Side-chain replacements in a minibinder against an archaeal ADP-ribose pyrophosphatase

The target was an ADP-ribose pyrophosphatase from Euryarchaeota, and the sequence used may represent one domain of the protein.

Target sequence: MIKMKMRPLAVDAIVIYRDRLVFIKRKNEPYKGMLALPGGFVEEGETTEQAAIREVWEETGLKAEILKLVGVYSNPHRDPRGPVVSICYLLKAAGEHKASTDASEVILLKPAEVPMLAFDHNAMISDAEKECNLNGILSEVQEHHDPQQRRPEVP

The site combined strand and loop residues around target Lys25 and Tyr31 to Leu35 with a stretch of helices and loop between target Pro111 and Glu129. The binder was a helical miniprotein of 84 residues.

Starting sequence: SPIEALKLFASKLAQGNYPNVERYAKGVKYYMSEAFEELAEMPPEEREREKAELAESLRELIKKTKGRRGEILREILRELEALQ

In silico complex, binder last:
Amino acid sequence: MIKMKMRPLAVDAIVIYRDRLVFIKRKNEPYKGMLALPGGFVEEGETTEQAAIREVWEETGLKAEILKLVGVYSNPHRDPRGPVVSICYLLKAAGEHKASTDASEVILLKPAEVPMLAFDHNAMISDAEKECNLNGILSEVQEHHDPQQRRPEVP
Amino acid sequence: SPIEALKLFASKLAQGNYPNVERYAKGVKYYMSEAFEELAEMPPEEREREKAELAESLRELIKKTKGRRGEILREILRELEALQ
Repeated sequence: MIKMKMRPLAVDAIVIYRDRLVFIKRKNEPYKGMLALPGGFVEEGETTEQAAIREVWEETGLKAEILKLVGVYSNPHRDPRGPVVSICYLLKAAGEHKASTDASEVILLKPAEVPMLAFDHNAMISDAEKECNLNGILSEVQEHHDPQQRRPEVP
Repeated sequence: SPIEALKLFASKLAQGNYPNVERYAKGVKYYMSEAFEELAEMPPEEREREKAELAESLRELIKKTKGRRGEILREILRELEALQ
């Protein structure tokens, strides 16, 4: 078997839930304590789409479906752990959310409330706004939901 | 910890490797609020030590940072130093 130099492959998920975007508060280094998109490494035997759906479920308890590929983020220095390539997807979710046994705190924010995030995740959101009609999709979801009926979310 | 998260935010801000700093400058409130709550809950001796260490970290980043990013760092420092 040929030994190959490898770059780890991850996914990150921009998840629309009602009229908000879904974030986690990181529990581990790097960027412990900062907000990040749900995401993680692609496991053996799954597609990157399956990884995105799985990571969203594991970290948030939300069942989500992919709407669009946002892009590929391959700067060798984007992740302090090593030269991780991330593939970012835009997803839409429904259901109840919860922190899973991975113990991630789930934070729901309107786009205007989004702070500076871990890694290069702000660039991913900016690209989704420019290339994937993120704000248009969020407006459509908001029109079908009364804000007074939404569950309170931890900030 | 929230104090460590604010330090990470400040370092990332100083690096400047993100789009449109004005867009995300509002997010400073999130990290400051949590860090300042942690400081406020400490015994006074520990609080002053932690404030001083954080202020020193911010001053070092400010020395290396120009423009709007530097102004945001200075605002964080001013708010920290005003904290009772």

Nothing was tested experimentally, and all structures and effects on binding were model predictions. Each design was made from, and compared with, the best one so far, termed the baseline. The first baseline, the starting design, could not be placed reliably on the target.

1. A5Q+K12S changed two residues in the binder's first helix, neither of which had assignable contacts. The pair was predicted to be unfavorable for binding and was discarded. The variant also lacked a reliable placement, so contacts could not explain the result.

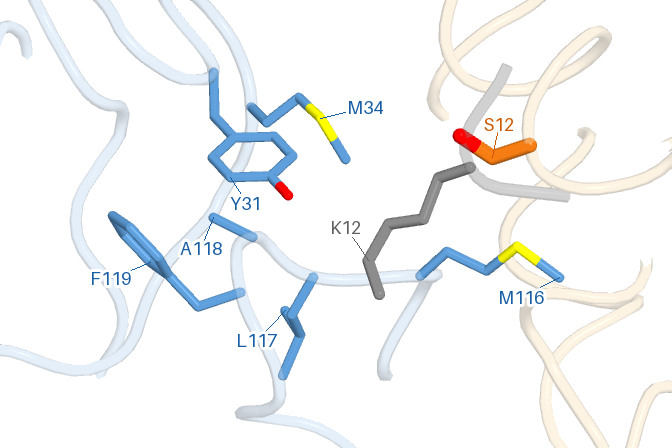
K12S is shown with the old side chain in gray, the new one in orange and target residues, including Tyr31, Met34 and Met116, in blue. The close-ups each come from a single predicted structure, whose polar contacts are dashed; only those that persist from model to model count as bonds in the text.

2. Y24E+Y31H replaced two tyrosines in the binder's second helix, again without known partners. The variant was predicted to bind the target worse, and the baseline stood. Its position remained uncertain, leaving the loss of aromatic surface as only a possible cause.

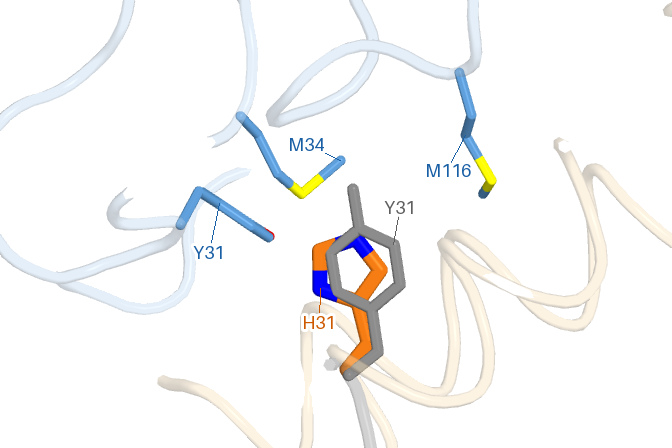
Y31H is shown with target Tyr31, Met34 and Met116, the old binder being laid onto the new pose.

3. R23K+V28S altered an arginine and a valine of the second helix, whose contacts were likewise undefined. The change greatly increased the binder's predicted affinity, and this design became the baseline. A defined complex emerged, in which binder Lys23 formed a salt bridge with target Glu129 and binder Ser28 hydrogen-bonded to the backbone of target Met116. A small polar residue may have let the helix settle against that loop, although neither replacement was tested alone.

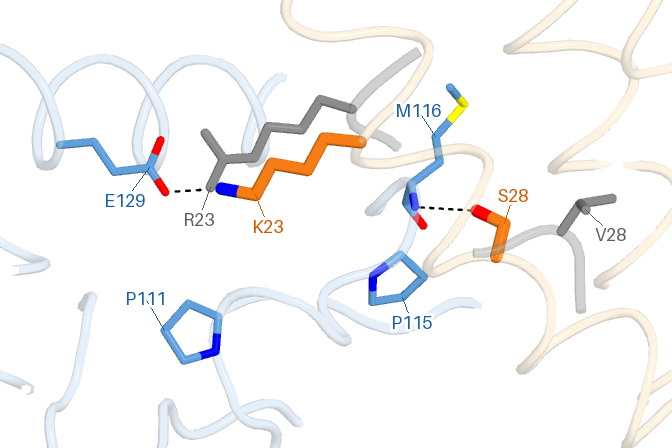
R23K+V28S is shown with target Pro111, Pro115, Met116 and Glu129.

4. Y31L replaced binder Tyr31, which lay against target Met34 and Pro115 and hydrogen-bonded to the backbone of target Leu35 and Met116. Following this replacement, the binder was expected to bind far less tightly, and tyrosine was retained. The complex was no longer well defined, probably because leucine offered neither the flat ring nor the hydroxyl.

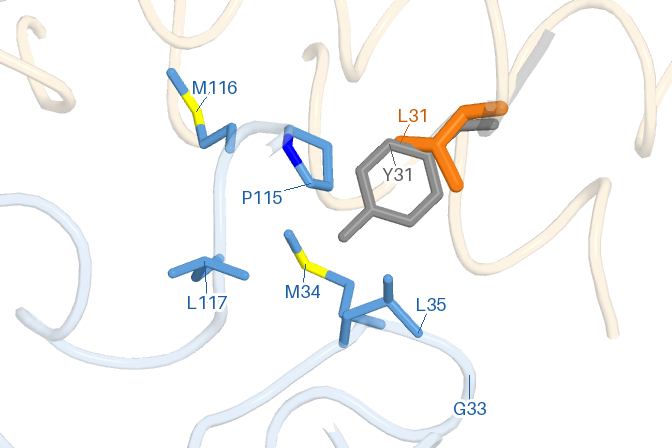
Y31L is superimposed on the earlier pose, beside target Met34, Leu35, Pro115 and Met116.

5. S28K replaced the binder serine that hydrogen-bonded to the backbone of target Met116. For this variant, binding was expected to be much weaker than the baseline's, and it was dropped. Lysine found no stable partner. Binder Asn20 and Tyr24 lost their hydrogen bonds to target Ser126, although Tyr24 gained packing against target Met116. A long, charged side chain apparently fitted poorly so near the target backbone.

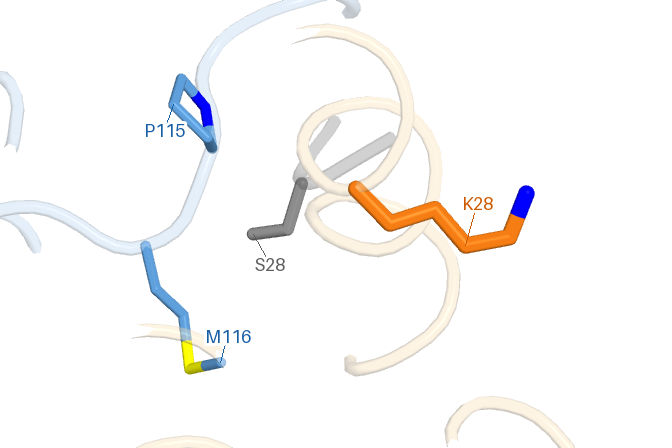
S28K is shown with target Pro115 and Met116.

6. L8I+Y31V changed binder Leu8, which rested on target Tyr31 and Met34, and binder Tyr31, which bridged the backbone of target Leu35 and Met116. Under these replacements, modelled binding was far worse, and neither was kept. No reliable placement remained. By analogy with design 4, loss of the tyrosine was the likelier cause.

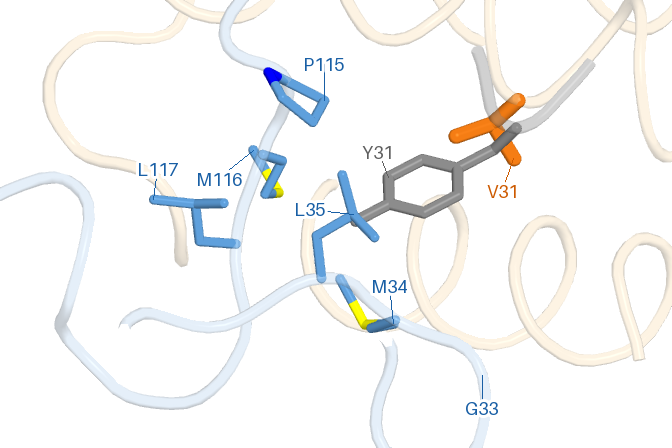
Y31V is superimposed on the earlier pose, beside target Met34, Leu35, Pro115 and Met116.

7. L8Y+F9E replaced binder Leu8, in contact with target Tyr31 and Met34, and binder Phe9, in contact with target Met116. The combination was computed to be unfavorable for binding and was rejected. Both new residues kept those partners, and binder Tyr30 and Tyr31 gained packing. However, binder Tyr24 and Ser28 lost hydrogen bonds to target Ser126 and Met116, respectively, and binder Lys12 left target Tyr31. A carboxylate against methionine, or extra bulk at position 8, could have been responsible.

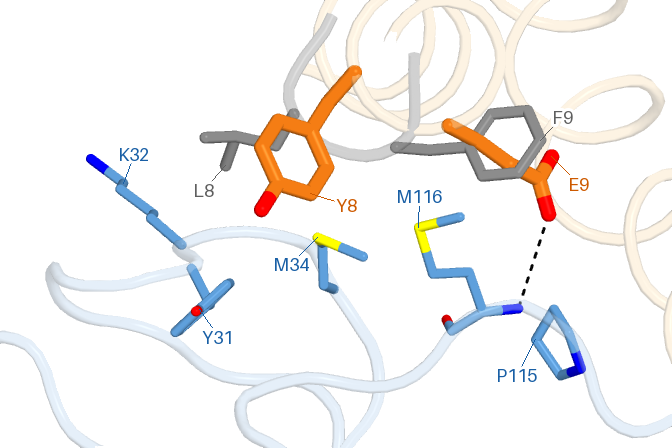
L8Y+F9E is shown with target Tyr31, Met34 and Met116.

8. Y18F removed the hydroxyl from a binder loop residue that leaned on target Met116. The variant was predicted to bind the target better and became the baseline. Phe18 kept that contact and added target Asn122, while binder Asn20 lost its hydrogen bond to target Ser126. A wholly nonpolar ring may have been easier to bury beside the methionine.

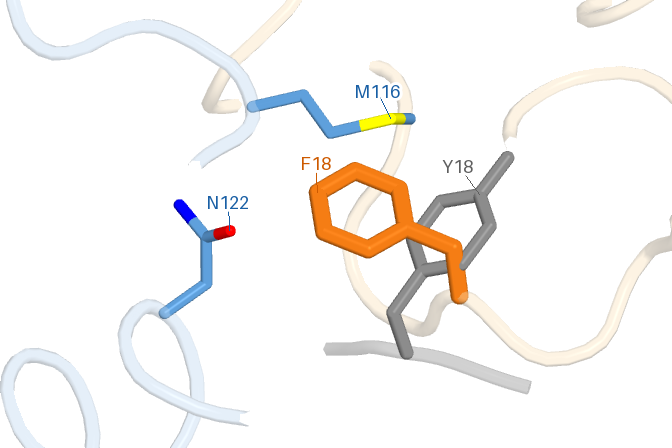
Y18F is shown with target Met116 and Asn122.

9. L13I exchanged a first-helix leucine, packed against target Met116, for its isomer. The change sharply decreased the binder's predicted affinity and was not carried forward. Ile13 only grazed the methionine, whereas binder Lys12 and Tyr24 gained contacts with target Met34 and Met116, respectively. Branching nearer the backbone presumably spoiled the fit, even though hydrophobicity was preserved.

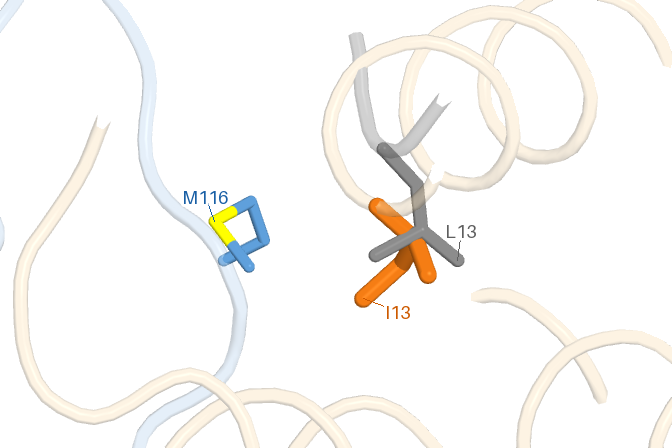
L13I is shown with target Met116.

10. A5Y+E34L replaced binder Ala5, which sat against target Gly33, and binder Glu34, which formed a salt bridge with target Lys25. Following these replacements, the binder was expected to bind much less tightly, and the baseline was unchanged. The variant had no dependable position on the target. Crowding by the tyrosine and loss of the charge pair were both plausible causes.

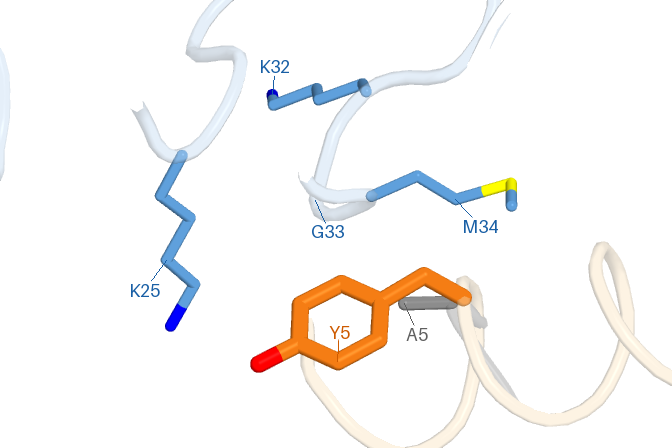
A5Y is superimposed on the earlier pose, beside target Lys25, Lys32, Gly33 and Met34.

11. A5D+K12L changed binder Ala5, beside target Gly33, and binder Lys12, which contacted target Met116 and hydrogen-bonded to the backbone of target Leu117 and Phe119. Binding was expected to be on par with the baseline's, and the pair was not adopted. Asp5 stayed against Gly33 and took over the salt bridge to target Lys25 from binder Glu34. Leu12 turned to target Tyr31 and Met34, and binder Phe18, Val21 and Tyr24 gained contacts with the target methionines. New packing may have offset the lost hydrogen bonds.

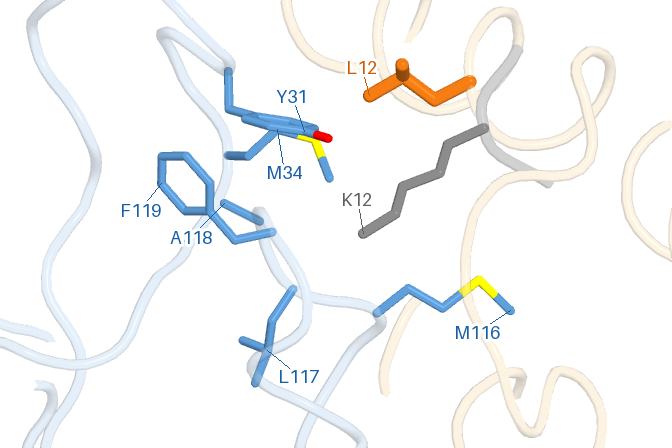
K12L is shown with target Tyr31, Met34, Met116, Leu117 and Phe119.

12. Y24E replaced a binder tyrosine that covered target Val114, Pro115 and Asn122 and hydrogen-bonded to target Ser126 and the Asn122 backbone. Under Y24E, predicted binding was far worse, so the tyrosine stayed. The binder could no longer be positioned with confidence, suggesting that a carboxylate could not substitute for a ring on this partly nonpolar surface.

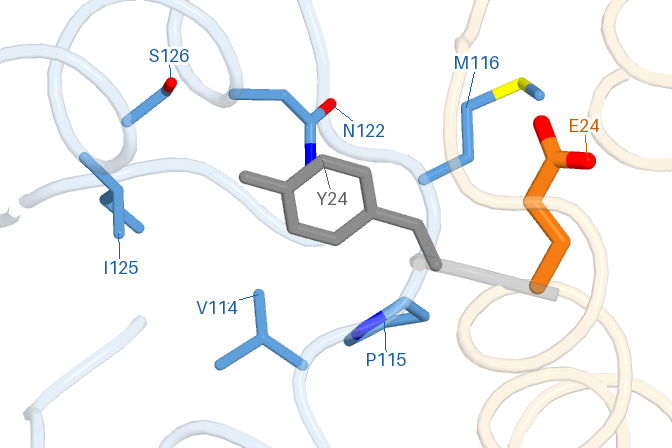
Y24E is shown with target Val114, Pro115, Asn122 and Ser126.

13. L13I+F18G altered two binder residues that touched target Met116, of which Phe18 also reached target Asn122. The pair was predicted to be highly unfavorable for binding and was set aside. Ile13 scarcely reached the methionine, Gly18 made no lasting contact, and binder Tyr24 lost its hydrogen bond to target Ser126. The packing gains of design 9 recurred. Since L13I alone had caused a large predicted loss, the glycine's share was unclear.

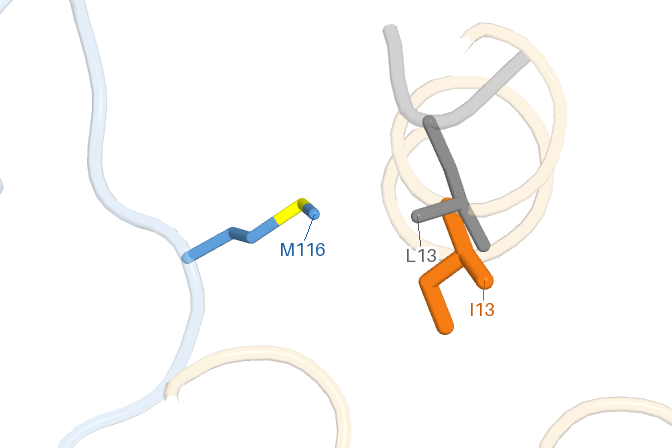
L13I is shown beside target Met116.

14. F9Q+Y31F replaced binder Phe9, a neighbor of target Met116, and removed the hydroxyl of binder Tyr31, the residue bonded to the backbone of target Leu35 and Met116. The variant was predicted to bind much worse and was discarded. Gln9 lay against target Met34 and Met116, and Phe31 against target Met34, Leu35 and Pro115, but the tyrosine's hydrogen bonds were gone. Binder Pro19 and Tyr24 gained contacts, while binder Lys12 lost its packing on Met116. Either the missing hydroxyl or the polar amide between methionines might have explained the loss.

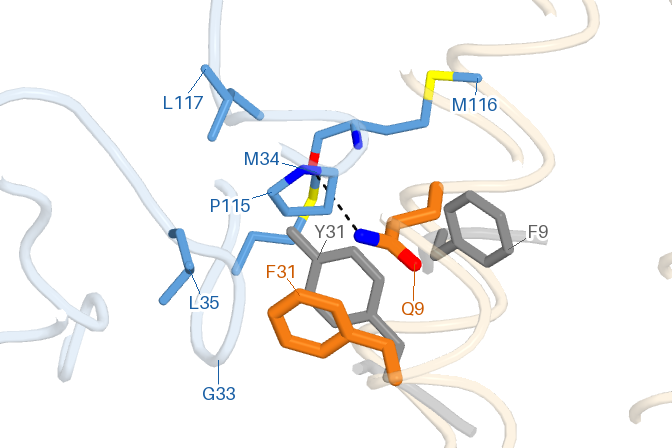
F9Q+Y31F is shown with target Met34, Leu35, Pro115 and Met116.

15. K12M+K23R replaced binder Lys12, which engaged target Met116 and the backbone of Leu117 and Phe119, and binder Lys23, paired with target Glu129. The change increased the binder's computed affinity, giving a new baseline. Met12 spanned target Tyr31, Met34 and Met116. Arg23, the starting residue restored, kept the salt bridge and added a hydrogen bond to the backbone of target Pro111. Binder Asn20 and Tyr24 also gained hydrogen bonds to target Ser126. Flexible nonpolar packing and the longer reach of arginine may both have contributed.

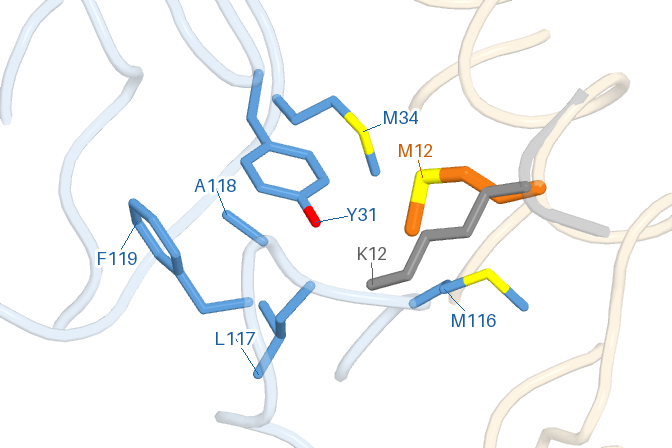
K12M is shown with target Tyr31, Met34 and Met116.

16. G27M added a side chain where the binder's second helix only brushed target Ala112, Glu113, Val114 and Pro115. For this variant, binding was expected to be far weaker than the baseline's, and glycine was kept. No well-defined complex remained. The glycine probably allowed a close approach that left no room for methionine.

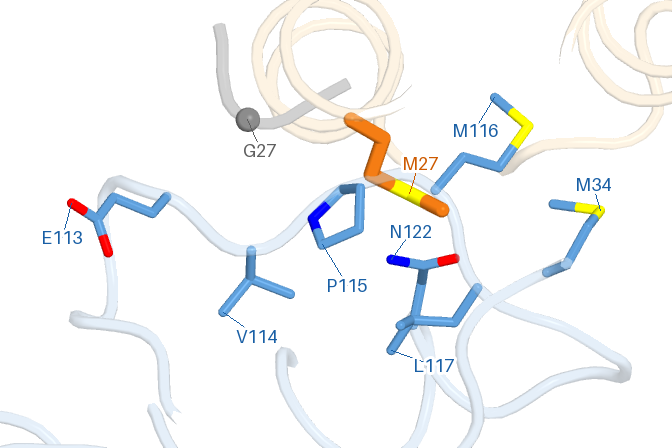
G27M is superimposed on the earlier pose, beside target Glu113, Val114, Pro115 and Met116.

17. S11N changed a serine in the binder's first helix that had no persistent target contact. Under this replacement, modelled binding was essentially unaffected, and the baseline stood. Asparagine found no partner either, consistent with a position outside the interface.

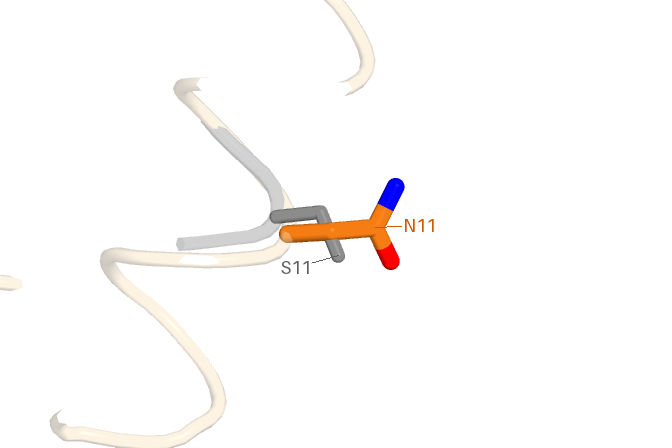
S11N is shown, with no target residue close enough to be drawn.

18. L8I+S57Y changed binder Leu8, against target Tyr31 and Met34, and binder Ser57, a third-helix residue without a regular target partner. The pair was predicted to be roughly neutral for binding and was not adopted. Ile8 kept both contacts, and Tyr57 gained none. This apparent tolerance of isoleucine supported attributing the loss in design 6 mainly to Y31V.

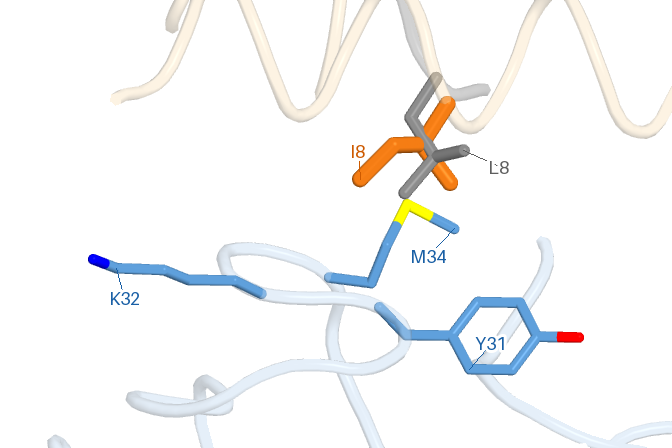
L8I is shown with target Tyr31, Lys32 and Met34.

Design 15 was the best overall. It differed from the start by K12M+Y18F+V28S, had a confidently modelled interface and was predicted to bind far better.

Final sequence: SPIEALKLFASMLAQGNFPNVERYAKGSKYYMSEAFEELAEMPPEEREREKAELAESLRELIKKTKGRRGEILREILRELEALQ

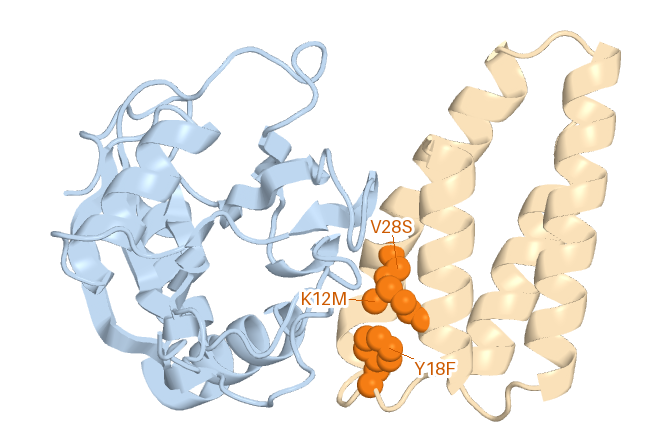
The final complex is shown with the target in pale blue, the binder in pale orange and the side chains that differ from the start as orange spheres.

Taken together, the predictions favored a nonpolar cover for target Met116, Met34 and Tyr31, supplied by binder Leu8, Phe9, Met12, Leu13 and Phe18. Shape mattered within it: isoleucine appeared acceptable at position 8 but not at 13, and phenylalanine was preferred to tyrosine at 18. On the second helix, they favored tyrosines at 24 and 31, each combining ring packing with hydrogen bonds to the target backbone, and the small residues Gly27 and Ser28 between them. Around this core, binder Arg23 and Glu34 complemented the charges of target Glu129 and Lys25, although neither salt bridge was tested in isolation.

The predictions most clearly disfavored removing the aromatic ring at binder position 24 or 31, placing a long side chain at 27 or 28, and using isoleucine at 13. On the less certain evidence of paired replacements, they also argued against a polar residue at 9, a bulky one at 5 and loss of the hydroxyl at 31.